Client: The target is a bacterial DUF2924 domain-containing protein. What kind of site does it offer my minibinder?

Target: MIETHQGRKMMTHSEAVRMVRGKRNAERRKVGNNTYAEILSDGSVGIMLHSTYVVKIHEDGTYTLNSGGWQTLTTKDRINQYSPRYVFQKNYEWFVKINDKPYPFLDGMVVS

Starting binder: DKLYEKVKKETEKMLKKMNKKQLQIALAILKAILGIVQYMIKTSSDKAFWEYMQKITNMQIGMTEDRIQELSQ

Predicted structure:
Amino acid sequence: MIETHQGRKMMTHSEAVRMVRGKRNAERRKVGNNTYAEILSDGSVGIMLHSTYVVKIHEDGTYTLNSGGWQTLTTKDRINQYSPRYVFQKNYEWFVKINDKPYPFLDGMVVS
Amino acid sequence: DKLYEKVKKETEKMLKKMNKKQLQIALAILKAILGIVQYMIKTSSDKAFWEYMQKITNMQIGMTEDRIQELSQ
């Protein structure tokens, strides 16, 4: 995947599938330290950090976010690499910015 | 939540006394505790208690990471 120079690009489902498959039609691909992209049985692409799918990229243009209970800088960074909405910390709690408003981050929340 | 705020204040006091090396050790310990807490969430009959411990531990991790970044500037 090639991003522009600010990390603004959000990966679509079709782009994610193409990235994972490559020329060898793979179902799984390393995309970073302790991080894999995987085509799941329901057709979504899961971004797995360690043992948690921190972002699931769905065909319908929605994204499921999940910290796995690890609200660390690394987890937030990996979520923000694939999420269409910005996850940030305020007063040591996580929020998601949607249309310039903060909403509490909840494991399993769906954004678009 | 009076308990959450009290723990936050006491944690802040403790972290302010630490240098960068001590903060890094504290962060590693807190992450280990979080792993144990998550095991207890999966296996304990008292999930609400351990979910609250997870919330507390994540707050302390965030505070420790912030202090490390402050001392790295």
């Amino acid at each position: 995947m090639i991003e522009t120079h600010q990390g603004r690009k959000m990966m679509t489902h079709s782009e994610a599938v193409r990235m994972v498959r490559g020329k060898r039609n793979a179902e799984r691909r390393k995309v970073g330290n302790n991080t894999y992209a995987e085509i799941l049985s329901d057709g979504s692409v899961g971004i797995m950090l360690h043992s948690t799918y921190v972002v699931k990229i769905h065909e319908d243009g929605t994204y499921t976010l999940n910290s796995g209970g690890w609200q660390t800088l690394t987890t937030k960074d990996r979520i923000n690499q694939y999420s269409p909405r910005y996850v940030f910390q305020k007063n040591y709690e996580w929020f998601v910015k949607i249309n310039d408003k903060p909403y509490p981050f909840l494991d399993g929340m769906v954004v678009s | 939540d009076k308990l959450y705020e009290k723990v936050k204040k006491e944690t802040e006091k403790m972290l302010k006394k630490m240098n960068k090396k001590q903060l890094q050790i504290a962060l590693a310990i807190l992450k280990a505790i979080l792993g144990i807490v998550q095991y207890m969430i999966k296996t304990s009959s008292d999930k609400a208690f351990w979910e609250y411990m997870q919330k507390i531990t994540n707050m302390q991790i965030g505070m420790t990471e912030d202090r490390i970044q402050e001392l790295s500037q």

Consultant: A site made mostly of loops. The three-helix binder meets the target's stretch from Gly68 to Leu73, along with its Asn91 and Tyr92. All structures and binding outcomes here are computed, not measured.

Client: The starting binder is our template until a mutant beats it. What about Met59→Tyr, in helix 3, where methionine grazes the target's Tyr92?

Consultant: Predicted binding is greatly reduced, and no reliable pose emerges. A rigid ring may not fit where the flexible methionine does.

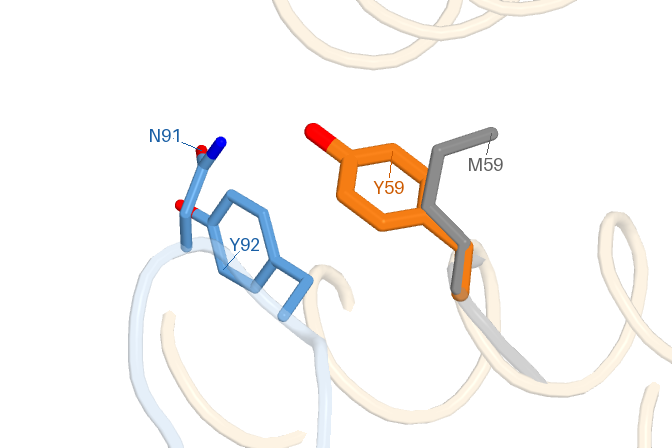
Met59→Tyr overlaid on the template's pose, with the old side chain gray, the new one orange, and target Asn91 and Tyr92 blue. These views use one predicted model apiece and draw its polar contacts as dashes; the text counts only contacts that most of the models share.

Client: Gly62, also in helix 3, lightly touches the target's Gln89 and Tyr92. What does Gly62→Glu do?

Consultant: The modelled interaction gets much weaker. The binder sits differently, with Glu62 hydrogen-bonding to target Asn33, resting on Thr74 and forming a salt bridge with Arg78. The original site probably accommodates the negative charge poorly.

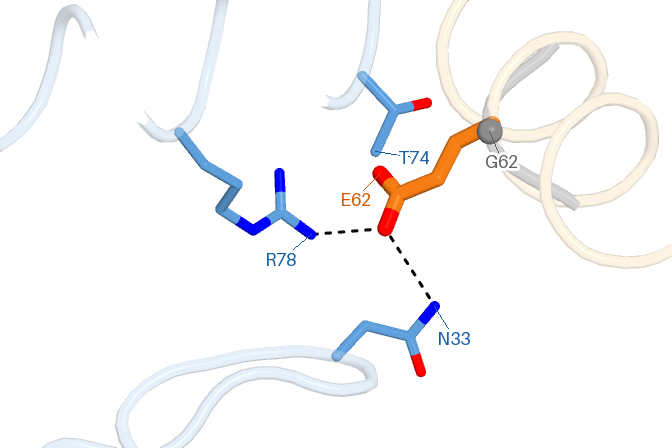
Gly62→Glu with target Asn33, Thr74 and Arg78, the template overlaid on the mutant's pose.

Client: And Lys8→Ser? That helix 1 lysine hydrogen-bonds to the target's Asn91.

Consultant: This mutant is far inferior by the score and cannot be placed with confidence. Serine may lack the reach or charge needed here.

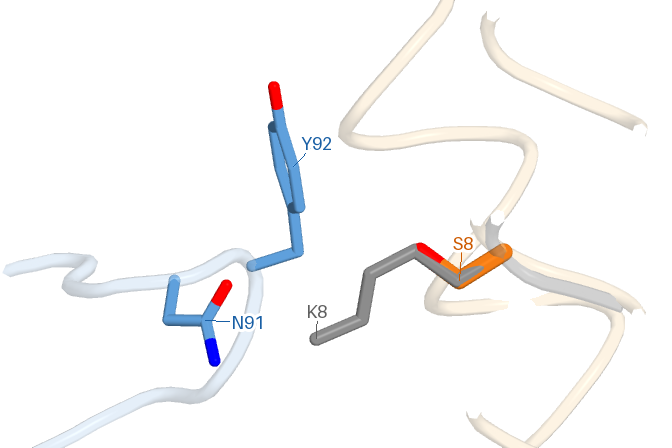
Lys8→Ser on the template's pose, beside target Asn91 and Tyr92.

Client: In helix 2, Leu34 lies against the target's Trp70. How does Leu34→Met fare?

Consultant: It brings a large predicted loss. Methionine still meets Trp70, but binder Gln38 loses its hydrogen bond to the target's Gly69 backbone, and binder Asp66 leaves target Tyr92. Leucine's branched shape may seat the whole binder better.

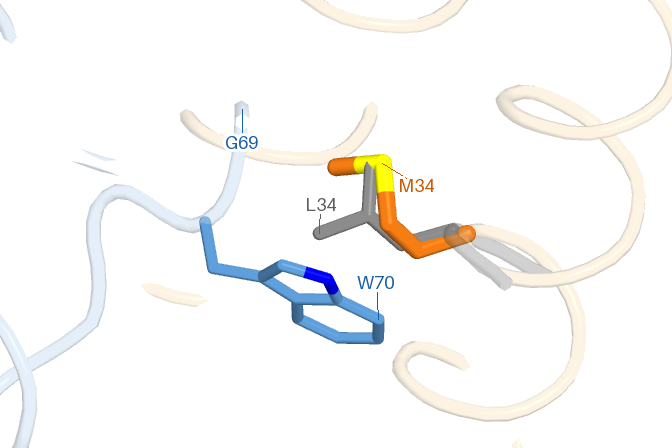
Leu34→Met with target Gly69 and Trp70.

Client: What if Lys8→Gln replaces the lysine that bonds to target Asn91?

Consultant: The mutant is much less likely to bind, by the model, and its pose is uncertain. Glutamine is longer than serine and can hydrogen-bond, so those traits alone seem insufficient.

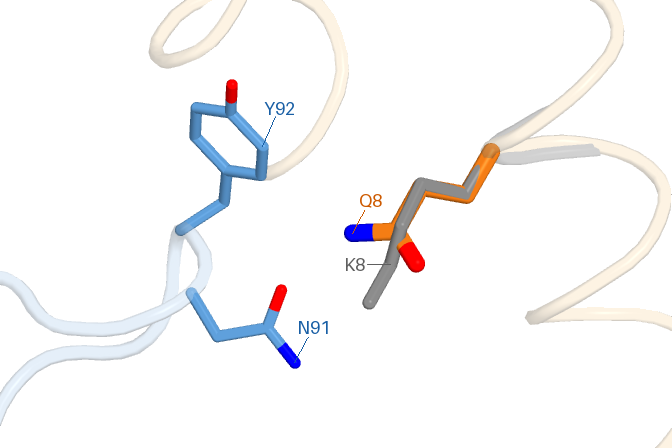
Lys8→Gln on the template's pose, near target Asn91 and Tyr92.

Client: How about Gly62→Phe, at the glycine that skims target Gln89 and Tyr92?

Consultant: Predicted binding is sharply reduced, with no dependable pose. The bulky, stiff ring may crowd the target.

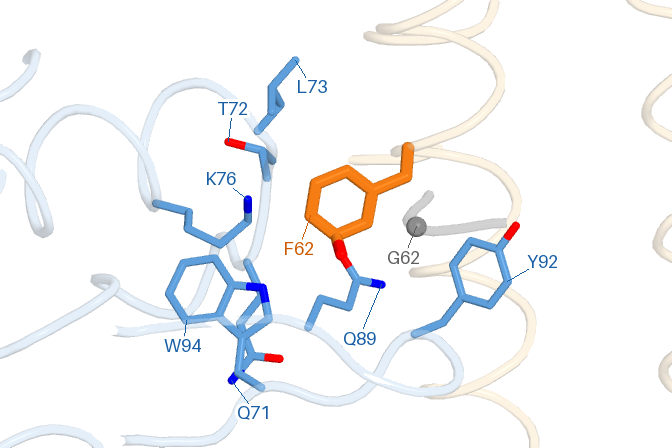
Gly62→Phe among target Gln71, Thr72, Leu73, Lys76, Gln89, Tyr92 and Trp94.

Client: Gln38 in helix 2 hydrogen-bonds to the target's Gly68 and Gly69 backbone, and both bonds to and leans on Trp70. What happens with Gln38→Asn?

Consultant: It is superior by the score and becomes the template. Asn38 sits against Gly69 and bonds to its backbone, giving up Gly68 and Trp70, while binder Lys31 eases off that tryptophan. These contacts don't explain the gain, though a shorter amide might fit the loop more comfortably.

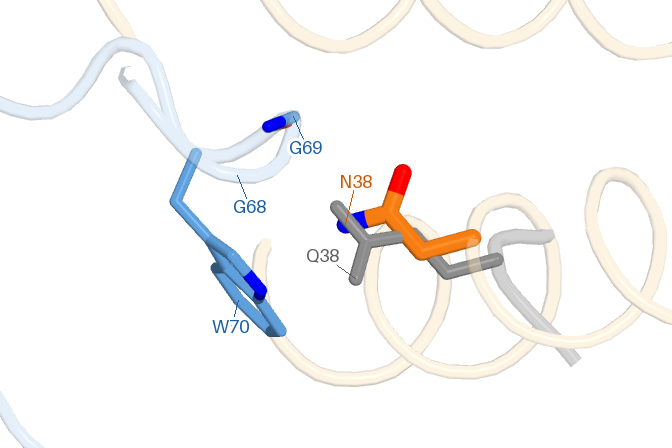
Gln38→Asn with target Gly68, Gly69 and Trp70.

Client: With Asn38 in place, what does Leu34→Lys do where leucine meets target Trp70?

Consultant: The modelled interaction becomes far weaker, and no clear pose remains. A charged tip is probably a poor substitute for leucine against the indole ring.

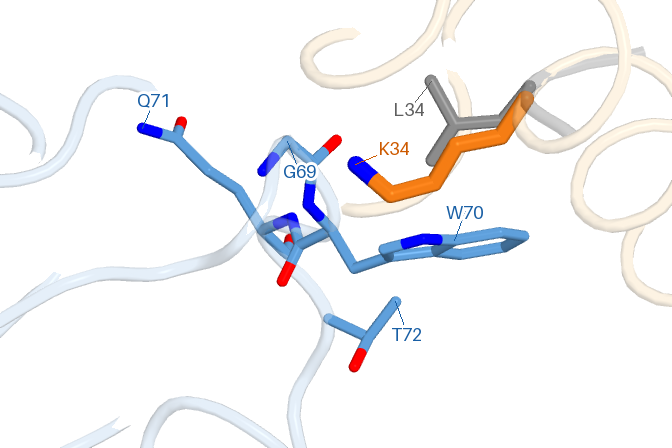
Leu34→Lys on the template's pose, with target Gly69, Trp70, Gln71 and Thr72.

Client: In this template, Ile61 in helix 3 rests on target Thr72. And Ile61→Gln?

Consultant: That is a large predicted loss, leaving the binder's placement uncertain. The polar amide likely sacrifices a useful nonpolar contact.

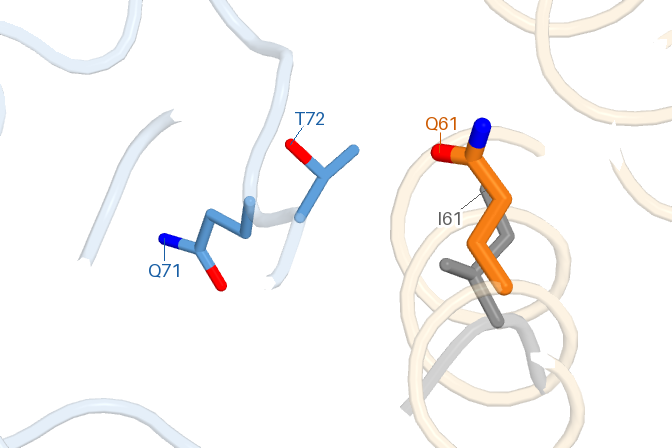
Ile61→Gln beside target Gln71 and Thr72.

Client: What about Gly62→Met, where glycine only brushes target Gln89 and Tyr92?

Consultant: Predicted binding is improved, so the template now carries Gln38→Asn + Gly62→Met. Met62 nestles among target Gln71, Gln89, Tyr92 and Trp94. Binder Asn38 loses its hydrogen bond to target Gly69, and binder Asp66 its contact with target Tyr92. A flexible, uncharged chain seems to fill a hollow that suits neither glutamate nor phenylalanine.

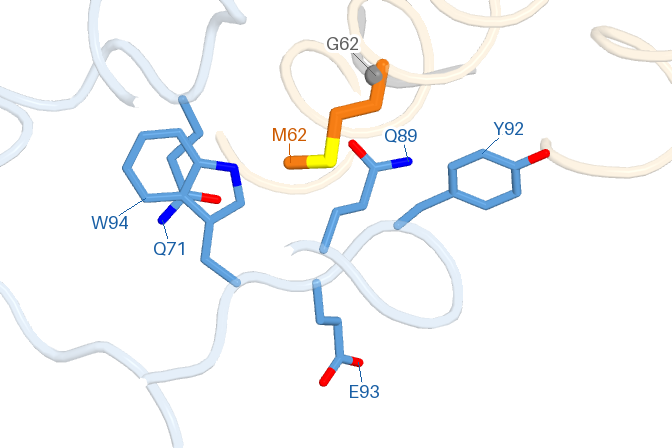
Gly62→Met among target Gln71, Gln89, Tyr92, Glu93 and Trp94.

Client: Binder Lys8 now lies against target Tyr92 as well as bonding to Asn91. What does Lys8→Pro do?

Consultant: It is far inferior by the score, without a trustworthy pose. Proline removes the long, charged side chain and may also distort helix 1.

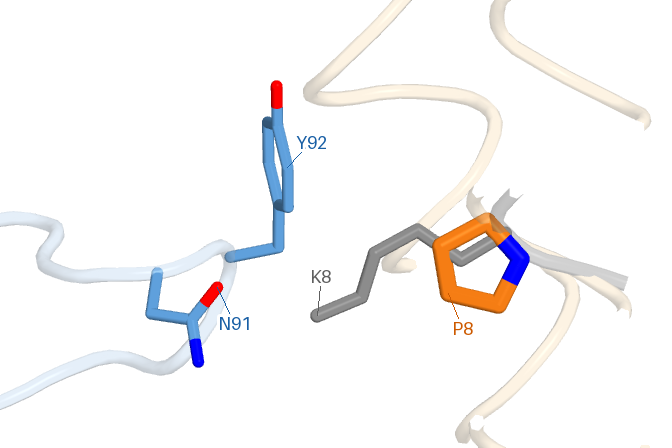
Lys8→Pro on the template's pose, with target Asn91 and Tyr92.

Client: And Lys31→Phe, in helix 2, where lysine just reaches target Trp70 and Thr72?

Consultant: Predicted binding is essentially unchanged, so the template keeps lysine. Phenylalanine makes fuller contact with both residues, but that apparently adds little.

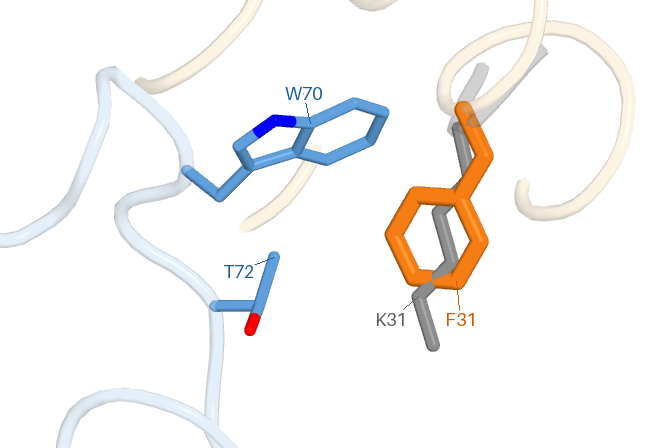
Lys31→Phe with target Trp70 and Thr72.

Client: One helical turn along, Gly35 grazes target Trp70. How does Gly35→Lys fare?

Consultant: It is about level by the score and is not carried forward. The lysine lies against Trp70, which suggests there is room here but little to gain from this contact.

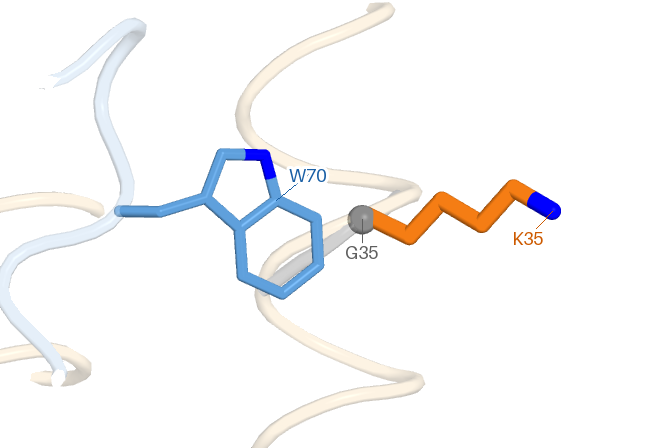
Gly35→Lys beside target Trp70.

Client: Binder Leu34 still rests on target Trp70. What does Leu34→Lys do with Met62 present?

Consultant: Predicted binding is again greatly reduced. This time there is a pose: Lys34 touches Trp70 and hydrogen-bonds to the target's Gly69 backbone, while binder Asn58 loses its own bond there. Lysine may displace a useful partner while covering the ring less well than leucine.

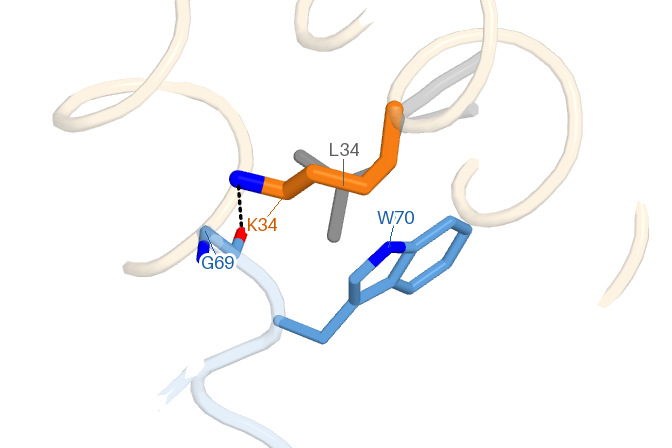
Leu34→Lys with target Gly69 and Trp70.

Client: Glu65 in helix 3 contacts target Thr72 and Leu73 and hydrogen-bonds to the Leu73 backbone. What about Glu65→Asn?

Consultant: The mutant is much less likely to bind, by the model, and has no settled pose. The shorter, neutral asparagine probably cannot maintain that backbone bond.

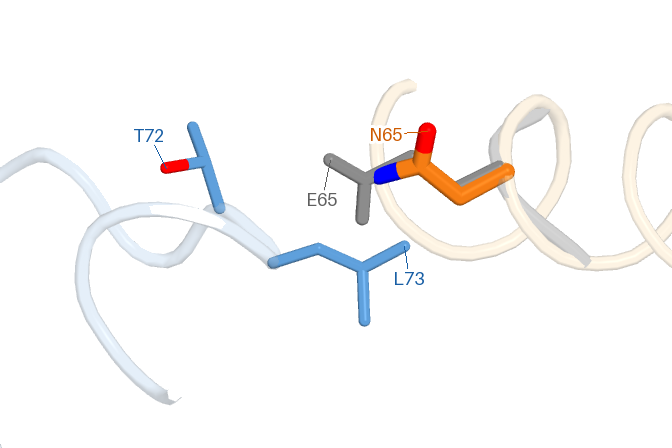
Glu65→Asn on the template's pose, near target Thr72 and Leu73.

Client: What does Lys8→Arg do at the contact with target Asn91 and Tyr92?

Consultant: The modelled interaction is about as strong, and lysine stays. Arginine keeps the Tyr92 contact without the Asn91 bond. Given serine, glutamine and proline, a long, positive side chain seems to matter more than that particular bond.

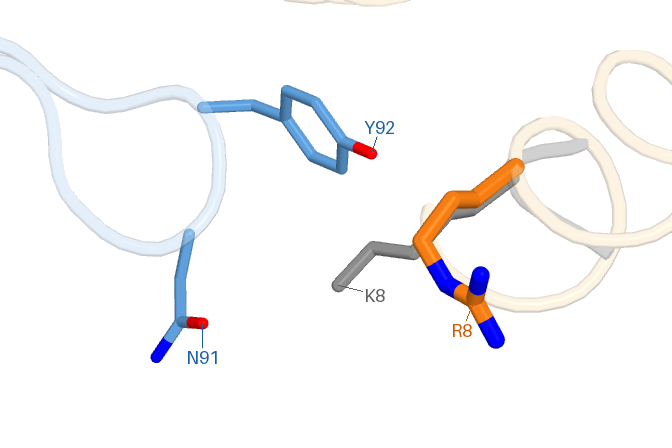
Lys8→Arg with target Asn91 and Tyr92.

Client: And Met62→His, where methionine sits among target Gln71, Gln89, Tyr92 and Trp94?

Consultant: The predicted loss is large, and no convincing pose is found. Histidine is rigid like phenylalanine, and polar too, so it probably cannot adapt to the hollow as methionine does.

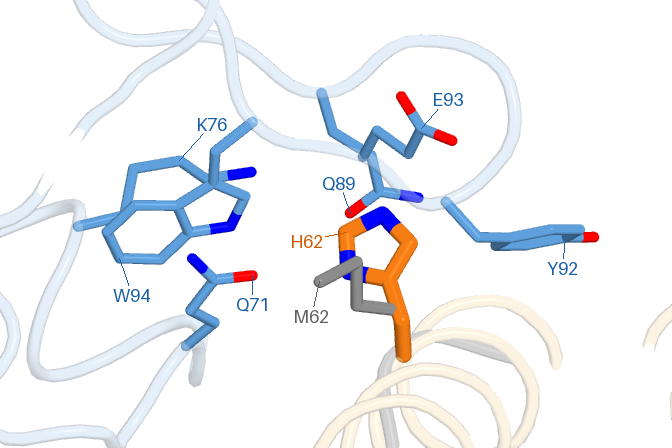
Met62→His on the template's pose, among target Gln71, Lys76, Gln89, Tyr92, Glu93 and Trp94.

Client: Glu10 in helix 1 has no consistent contact with the target. What about Glu10→Ile?

Consultant: Predicted binding is about the same, and the mutation is not kept. Isoleucine makes no lasting contact either, so the position likely lies outside the interface.

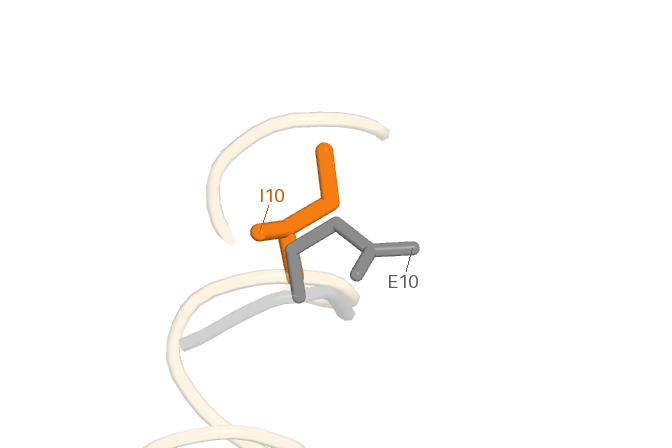
Glu10→Ile, with no target residue near enough to draw.

Client: Which design is best overall?

Consultant: The one with Gln38→Asn + Gly62→Met. It is far superior to the starting binder by the score, and its interface is predicted with confidence.

Final binder: DKLYEKVKKETEKMLKKMNKKQLQIALAILKAILGIVNYMIKTSSDKAFWEYMQKITNMQIMMTEDRIQELSQ

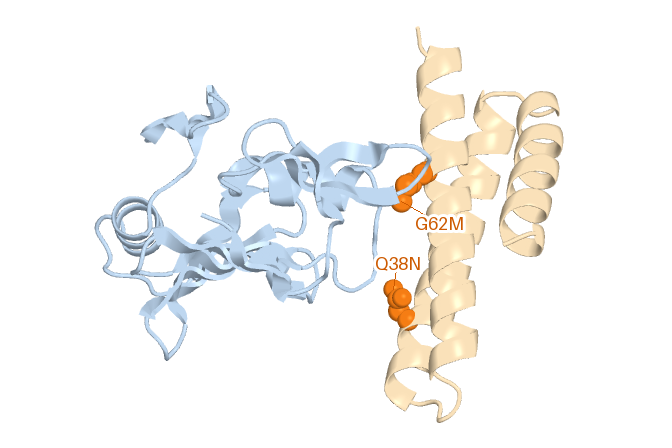
The final complex, with the target pale blue, the binder pale orange, and the side chains from Gln38→Asn + Gly62→Met as orange spheres.

Client: So what does this target want from a binder?

Consultant: The predictions favor a hold on two neighboring patches. Along the target's Gly69 to Leu73 stretch, they favor a branched, nonpolar leucine at binder position 34 against Trp70, and a short amide at 38 beside Gly69. Binder Asn58 hydrogen-bonds to the target backbone at Gly69 and Gln71, and Glu65 does so at Leu73. At binder position 61, isoleucine is preferred to glutamine.

Around the target's Tyr92, they favor a flexible, nonpolar methionine at binder position 62, reaching to Trp94, and a long, positive lysine or arginine at 8. Binder Met59 and Met63 also lie against that tyrosine, and binder Asp66 bonds to target Gln89.

The predictions argue against rings or negative charge at binder position 62, tyrosine at 59, methionine or lysine at 34, shorter neutral residues at 8, and asparagine at 65. Extra contact with the target's Trp70 from binder positions 31 or 35 brings no predicted gain, so how well a side chain fits appears to matter more than how much it touches.